A leucine on one of the target's strands lies near the middle of this site, with charged residues close by and helices alongside. The target is a GIY-YIG domain-containing protein from the Parcubacteria group, possibly a single domain of it, and the binder is a nanobody. All structures and binding effects here are model predictions, not experimental findings.

Target sequence: MYFVYIIRCSDDTLYTGITTDVERRFNEHKNGKGGHYTKSRKAVELLYTEKSPDRSSALKREAEIKSWSREEKLNLINKEEASKSVSEIGQDNQS

Starting nanobody, numbered sequentially along the chain: EVQLVESGGGLVQAGGSLRLSCVASGITIGDYLMAWYRQPPGNERDWVATILSSTTVYADSVKGRFTVSRDNAKNTLYLQMNSLEPEDTATYYCWDRKNRIWGQGTLVTVSS

Modelled complex:
């Protein structure tokens, strides 16, 4: 199972990636161990995750999202959250 | 405890204006992603506007009429709503992405 994710970095840029483990990968980005981009631009906020059935699908989706403007990425986040909020009432998600 | 409390809703004539406030307690709202959503009577909750750092984005149906902003000194998120239409009638909710919490909502009714 793969995930496509979006994080906000310390320089206020948005970074898109894929992983099999979102929590591990986000912590790597927070600590500057997620690769060259986040070495100095550490993750400060996890904004978005979605499931993908396989690596090929995740890479295709990642490339699509990477091509989007900041506004388009935020639109995805906002629309997805509207549909999730109805089904996730009462969920504890503190970090 | 983290809480968001909306206020400023009410009855207004079409073409009118309202400003909604969302006061946060238990957190500093800072530059994190916050948003306004609305739920029209008998319908699903819809996204209205988002602020992340200095970036603001709006749903097409409100673009040019609504403005989201925040005042960190007052720990408050705002939604300025101008040129209101009957279709804007809804309960408006403030949302904090980081803590995944919602306010209680404030009702806006726009009469023709």
């Amino acid at each position: 199972m793969y995930f496509v994710y979006i994080i906000r970095c310390s320089d206020d840029t948005l970074y898109t990636g894929i992983t099999t483990d979102v929590e591990r990968r986000f912590n790597e980005h927070k600590n500057g161990k997620g690769g060259h981009y986040t070495k100095s631009r550490k993750a400060v906020e996890l904004l978005y995750t979605e499931k993908s059935p396989d690596r090929s699908s995740a890479l295709k989706r990642e490339a699509e999202i990477k091509s989007w403007s900041r506004e388009e990425k935020l639109n995805l986040i906002n629309k997805e959250e509207a549909s999730k909020s109805v089904s996730e009432i009462g969920q504890d998600n503190q970090s | 405890e983290v809480q968001l409390v909306e206020s400023g809703g009410g009855l207004v004539q079409a073409g009118g204006s309202l400003r909604l406030s969302c006061v946060a307690s238990g957190i500093t709202i800072g530059d994190y992603l916050m948003a306004w959503y609305r739920q029209p009577p008998g319908n699903e909750r819809d996204w209205v506007a988002t602020i992340l750092s200095s970036t603001t984005v709006y749903a097409d149906s409100v673009k040019g009429r609504f403005t989201v902003s925040r005042d960190n000194a007052k720990n408050t998120l705002y939604l300025q709503m101008n040129s209101l239409e009957p279709e804007d009638t809804a309960t408006y909710y403030c949302w904090d992405r980081k803590n995944r919490i919602w306010g209680q909502g404030t009702l806006v009714t726009v009469s023709s």

That leucine is the target's Leu47. In the starting design, the binder's CDR1 lies against it and reaches the target's Arg8 and Glu45. CDR2 spans the target's Asp12, Arg70, Leu74 and Asn78, while CDR3 runs from the Leu47 backbone toward Glu81 and Lys84. Framework residues also meet the helices.

## Val57Asn

Predicted affinity for the Val57Asn mutant: about level with the starting design. The binder's Val57, in CDR2, rests against the target's Glu71 and Leu74. Asparagine keeps the Leu74 contact and trades Glu71 for a hydrogen bond to the target's Asn75. The exchange appears to be even, and valine stays.

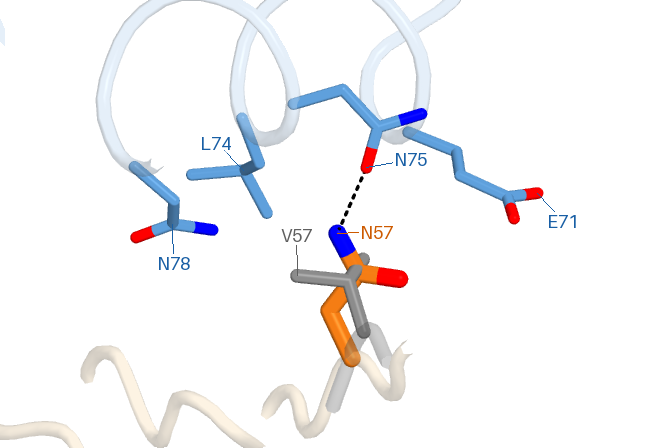
Val57Asn beside the target's Glu71, Leu74 and Asn75, with the old side chain in gray, the new one in orange and target residues in blue. Only one of the repeated predictions is pictured each time, with dashes for its possible hydrogen bonds; the text follows the consensus of the predictions, so the two can differ.

## Arg100Tyr

Incorporating Arg100Tyr is predicted to boost affinity. In CDR3, the binder's Arg100 touches the target's Asn93 but puts a positive charge near the target's Lys84, also positive. Tyrosine is neutral and only grazes the target's Glu81, so the gain probably comes from relieving repulsion more than from new packing. This mutant becomes the best design so far.

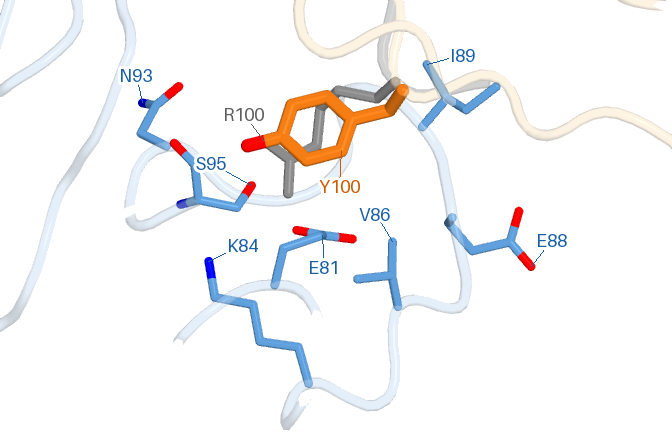
Arg100Tyr near the target's Glu81, Lys84 and Asn93.

## Leu33Arg

Modelled binding after Leu33Arg: sharply reduced. The binder's Leu33, in CDR1, packs against the target's Leu47 and hydrogen-bonds through its backbone to the target's Glu45. With arginine, no reliable bound arrangement emerges. A long, charged side chain is probably a poor match for this close nonpolar contact, and leucine stays.

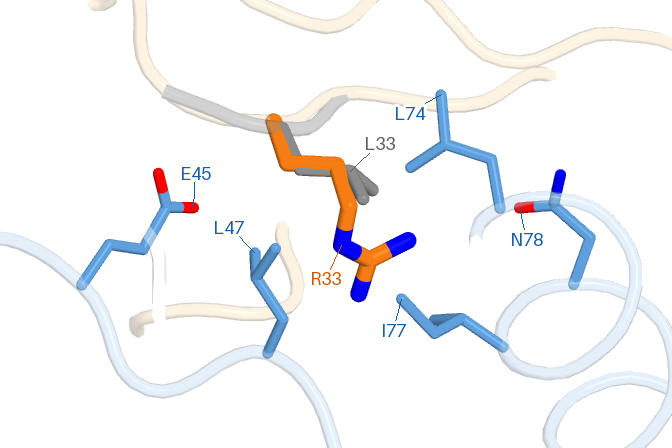
Leu33Arg, laid onto the earlier design's pose, near the target's Glu45, Leu47 and Ile77.

## Ser53Tyr

After Ser53Tyr, predicted affinity for the target is lower. The binder's Ser53, in CDR2, makes a hydrogen bond to the target's Asp12. Tyrosine merely leans on that aspartate, presumably because its hydroxyl sits too far from the backbone to take the serine's place. The swap is dropped.

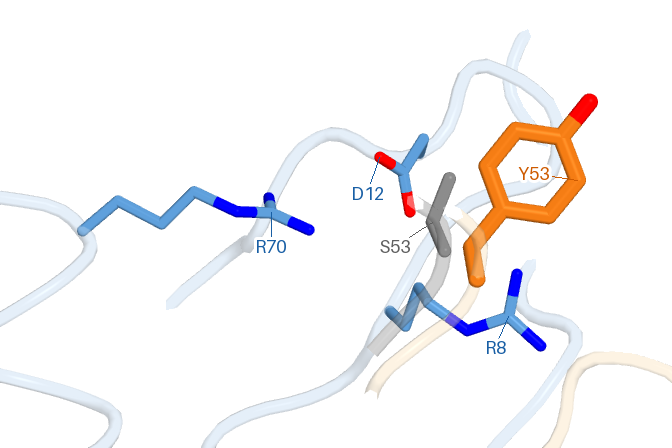
Ser53Tyr with the target's Arg8, Asp12 and Arg70.

## Tyr32Lys and Arg97Met

The mutant with Tyr32Lys and Arg97Met looks, in the model, like a far worse binder than the best design so far. The binder's Tyr32, in CDR1, lies against the target's Glu45. Its Arg97, in CDR3, touches the target's Leu47 and hydrogen-bonds to that residue's backbone. The mutant has no dependable placement on the target. Both swaps disturb contacts with the same strand, so neither can be singled out, and neither is kept.

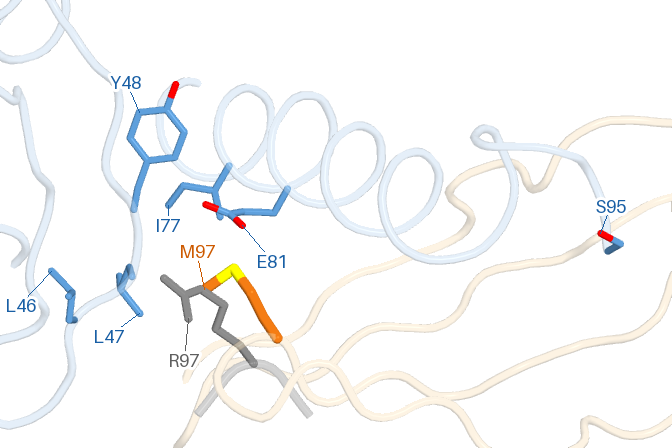
Arg97Met near the target's Leu46, Leu47 and Glu81.

## Leu52His

The Leu52His mutant is expected to bind about as strongly as the best design so far. In that design the binder's Leu52, in CDR2, rests against the target's Arg8. Histidine hydrogen-bonds to the target's Arg8, Glu45 and Arg70 and packs against Arg8, Leu47 and Leu74, while the binder's Val57 loses Leu74. The cost of taking polar groups out of water may cancel the new bonds. Leucine stays.

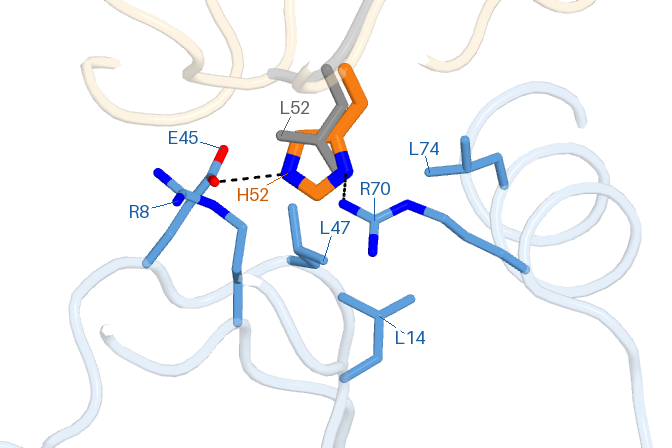
Leu52His among the target's Arg8, Glu45, Leu47, Arg70 and Leu74.

## Tyr32Asn and Arg97Leu

Predicted affinity for the mutant with Tyr32Asn and Arg97Leu: essentially flat. Asn32 only brushes the target's Arg8 and Glu45. Leu97 still packs against the target's Leu47 but cannot make arginine's hydrogen bond. The binder's Asp31 also loses its salt bridge to the target's Arg8.

New packing may compensate, as the binder's Leu52 reaches the target's Arg70 and Leu74, and its Lys98 meets the target's Glu45. Tyr32 and Arg97 can therefore be replaced together in this design, but with no gain, and both stay.

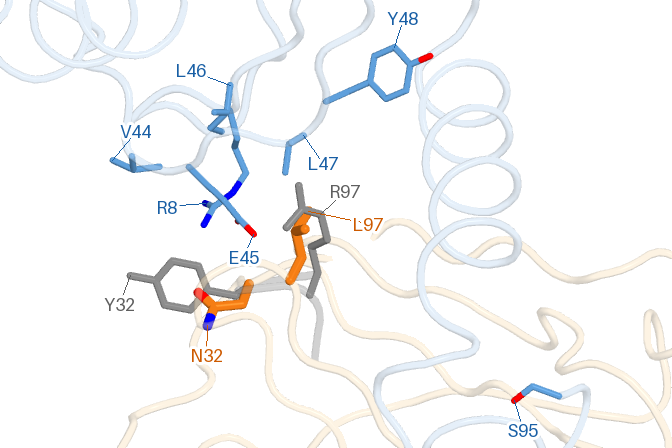
Arg97Leu and Tyr32Asn with the target's Arg8, Glu45 and Leu47.

## Leu52Gln

Incorporating Leu52Gln is predicted to reduce affinity severely. The leucine that lies against the target's Arg8 gives way to a flexible amide, and the model cannot settle on a bound position. Polarity alone does not explain this, since histidine is tolerated here. Side-chain shape may matter, but the contacts leave the cause open. The swap is discarded.

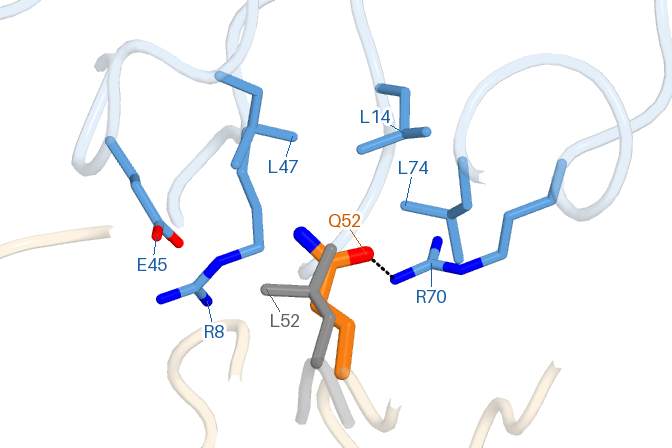
Leu52Gln near the target's Arg8, Leu47 and Leu74.

## Ser53Gln

Computed binding after Ser53Gln: reduced. Like tyrosine, glutamine touches the target's Asp12 without making the serine's hydrogen bond. Both replacements can donate such a bond in principle, which suggests that the short reach of serine is what suits this spot. Ser53 stays.

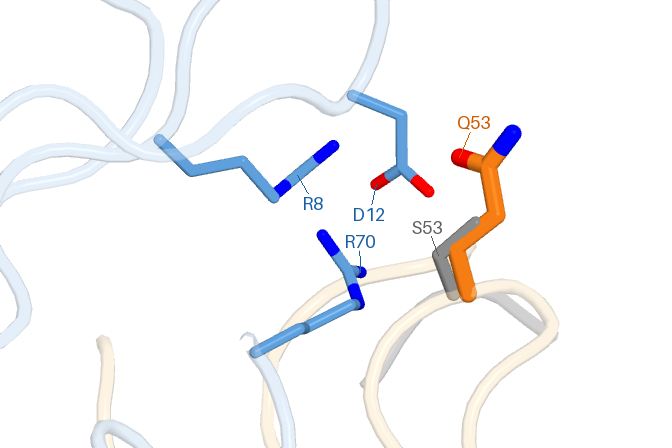
Ser53Gln with the target's Arg8, Asp12 and Arg70.

## Leu52Phe and Asn99Gln

After Leu52Phe and Asn99Gln, predicted affinity is lower. Phe52 extends beyond the target's Arg8 to Leu14, Leu47, Arg70 and Leu74. However, the binder's Tyr32 and Leu33 lose their hold on the target's Glu45 and Leu47, including the backbone hydrogen bond.

The large ring may push CDR1 off the strand. Position 99, in CDR3, makes no lasting contact with either side chain, although an indirect effect cannot be excluded. Neither swap is kept.

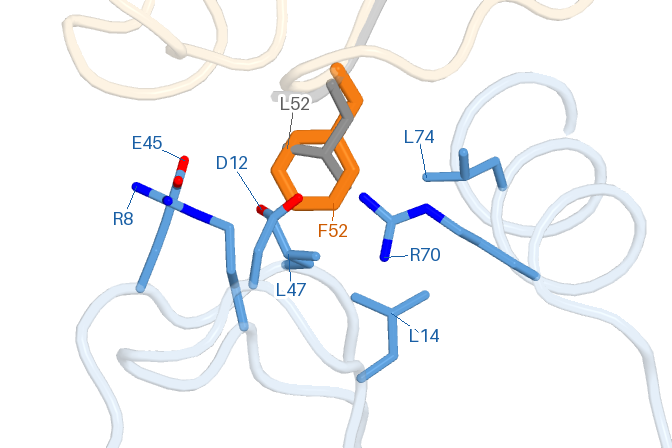
Leu52Phe among the target's Arg8, Leu14, Leu47, Arg70 and Leu74.

## Leu52Ile and Tyr100Phe

The mutant with Leu52Ile and Tyr100Phe looks, in the model, like a better binder than the best design so far. Ile52 keeps the target's Arg8 and adds Leu47 and Leu74. Phe100 packs against the target's Glu81, which tyrosine only grazes. The binder's Arg97 gains packing and a salt bridge with Glu81, and its Asp31 gains a backbone hydrogen bond to Arg8.

In exchange, the binder's Tyr37, Thr55 and Val57 lose packing on the target's Glu81, Arg70 and Leu74, respectively. A closer fit in both loops may outweigh these losses, though the credit cannot be divided between the swaps. Both are carried forward.

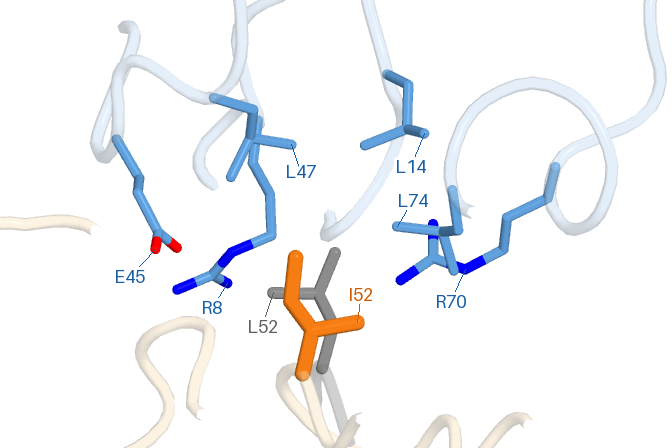
Leu52Ile with the target's Arg8, Leu47 and Leu74.

## Arg97Tyr

The Arg97Tyr mutant is expected to bind much less strongly. The binder's Arg97 now hydrogen-bonds to the backbone of the target's Leu46 and Leu47, packs against Leu47 and Glu81, and pairs with the Glu81 charge. Tyrosine yields no trustworthy complex. Its rigid, neutral ring cannot reproduce this network, and because leucine is tolerated in an earlier double mutant, poor fit may matter as well as lost bonds. Arginine stays.

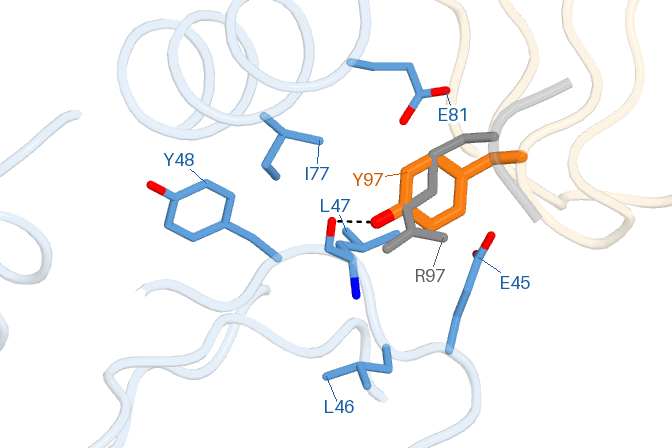
Arg97Tyr near the target's Leu46, Leu47 and Glu81.

## Thr55Glu and Phe100Trp

Predicted affinity for the mutant with Thr55Glu and Phe100Trp: up. In CDR2, the binder's Thr55 has only glancing contact with the target's Arg70 and Leu74, whereas glutamate lies against Arg70 and forms a salt bridge with it. Trp100 keeps the target's Glu81 and spreads its larger ring onto Lys84 and Ile89.

Some packing is lost elsewhere: the binder's Ile52 leaves the target's Leu74, and framework residues Arg45 and Trp102 leave the target's Val86 and Ser85. The charge pair, the broader aromatic contact or both could account for the gain. This mutant becomes the best design so far.

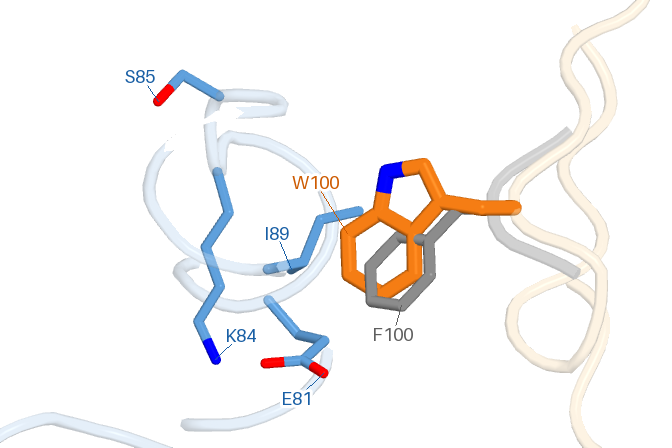
Phe100Trp beside the target's Glu81, Lys84 and Ile89.

## Arg97Tyr and Trp100Tyr

Incorporating Arg97Tyr and Trp100Tyr is predicted to cut affinity steeply. The swaps remove the arginine that links the target's Leu46 and Leu47 to Glu81, and shrink the ring covering the target's Glu81, Lys84 and Ile89. No convincing bound arrangement remains. Arg97Tyr alone has the same effect in the preceding design, so this says little about Tyr100. Both swaps are dropped.

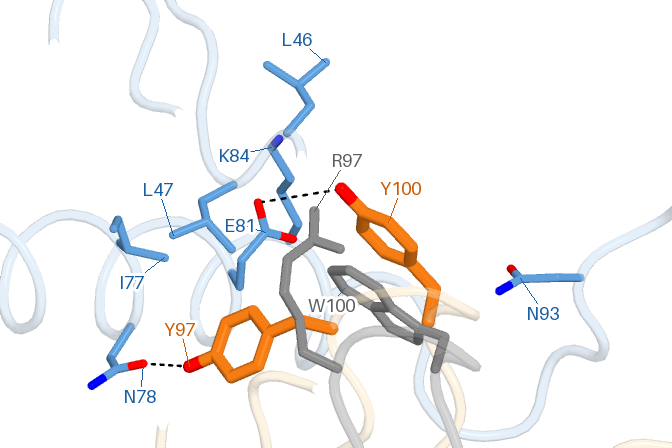
Arg97Tyr and Trp100Tyr near the target's Leu46, Leu47, Glu81 and Lys84.

## Tyr32Phe and Arg97Tyr

Modelled binding after Tyr32Phe and Arg97Tyr: greatly reduced. Phenylalanine takes only a hydroxyl from the binder's ring that lies against the target's Glu45, while position 97 again loses its hydrogen bonds and salt bridge. The binder's placement becomes uncertain. Tyr97 is the likely cause, and the effect of Phe32 stays unknown. Neither is kept.

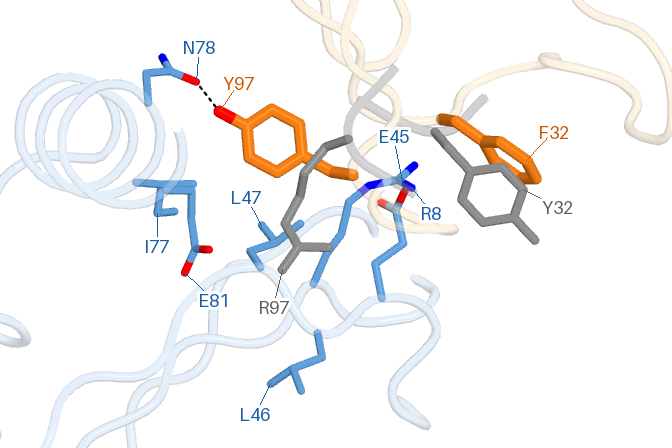
Arg97Tyr and Tyr32Phe near the target's Glu45, Leu46, Leu47 and Glu81.

## Leu33Tyr and Glu55Thr

After Leu33Tyr and Glu55Thr, predicted affinity is far lower. Tyr33 retains the contacts with the target's Glu45 and Leu47, adds packing on Ile77 and Asn78, and hydrogen-bonds to Asn78. Thr55 replaces the salt bridge to the target's Arg70 with a hydrogen bond and touches Leu74, as the binder's Ile52 and Val57 now do too.

In CDR3, however, Arg97 loses packing on the target's Leu46, and Trp100 loses Lys84 and Ile89. The bulkier Tyr33 may shift the binder, and the lost charge pair may add to the cost, but the two effects cannot be separated. Both swaps are discarded.

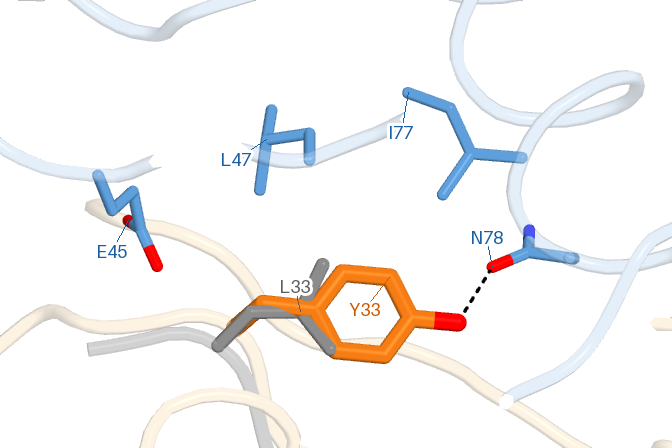
Leu33Tyr with the target's Glu45, Leu47, Ile77 and Asn78.

## Leu33Arg in the current design

The Leu33Arg mutant again looks, in the model, like a far worse binder than the best design so far. The binder's Leu33 still joins the target's Glu45 and Leu47, and arginine once more leaves no credible bound position. The changes in CDR2 and CDR3 do not rescue it. Together with the tyrosine mutant, this suggests little room for anything much larger than leucine, which stays.

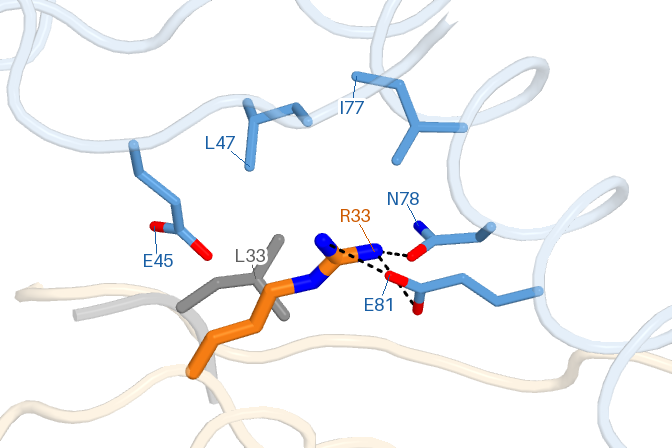
Leu33Arg near the target's Glu45, Leu47 and Ile77.

## The resulting design

The best design overall is the Thr55Glu and Phe100Trp mutant, which differs from the start by Leu52Ile, Thr55Glu and Arg100Trp. It is predicted to bind far better than the starting nanobody, and its interface is modelled with confidence.

Final sequence: EVQLVESGGGLVQAGGSLRLSCVASGITIGDYLMAWYRQPPGNERDWVATIISSETVYADSVKGRFTVSRDNAKNTLYLQMNSLEPEDTATYYCWDRKNWIWGQGTLVTVSS

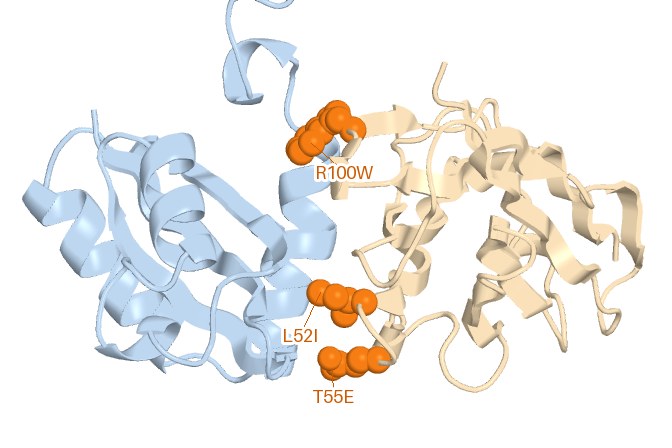
The final complex, with the target in pale blue, the binder in pale orange and side chains that differ from the start as orange spheres.

## What this target wants

Along the target's strand from Glu45 to Leu47, the predictions favor keeping the binder's Leu33, for its nonpolar packing and backbone hydrogen bond, and Arg97, which ties that strand to the target's Glu81. The binder's Asp31 pairs with the target's Arg8, and Tyr32 rests on Glu45. Tyr37, Trp47, Thr50, Lys63, Trp95 and Trp102 of the binder supply helix contacts, but none is tested by a swap.

In CDR2, the predictions favor a mid-sized side chain such as isoleucine at 52, a short hydrogen-bonding serine at 53 facing the target's Asp12, and glutamate at 55 opposite Arg70. At 100 they favor a neutral aromatic, with tryptophan covering the target's Glu81, Lys84 and Ile89. The support for Ile52, Glu55 and Trp100 comes from paired swaps. Position 57 accepts valine or asparagine.

The predictions argue against a positive charge near the target's Lys84, arginine at binder position 33, glutamine at 52, long side chains at 53 and tyrosine at 97. Large rings at 33 and 52 are also suspect, since in the double mutants they gain local contacts while other parts of the interface loosen.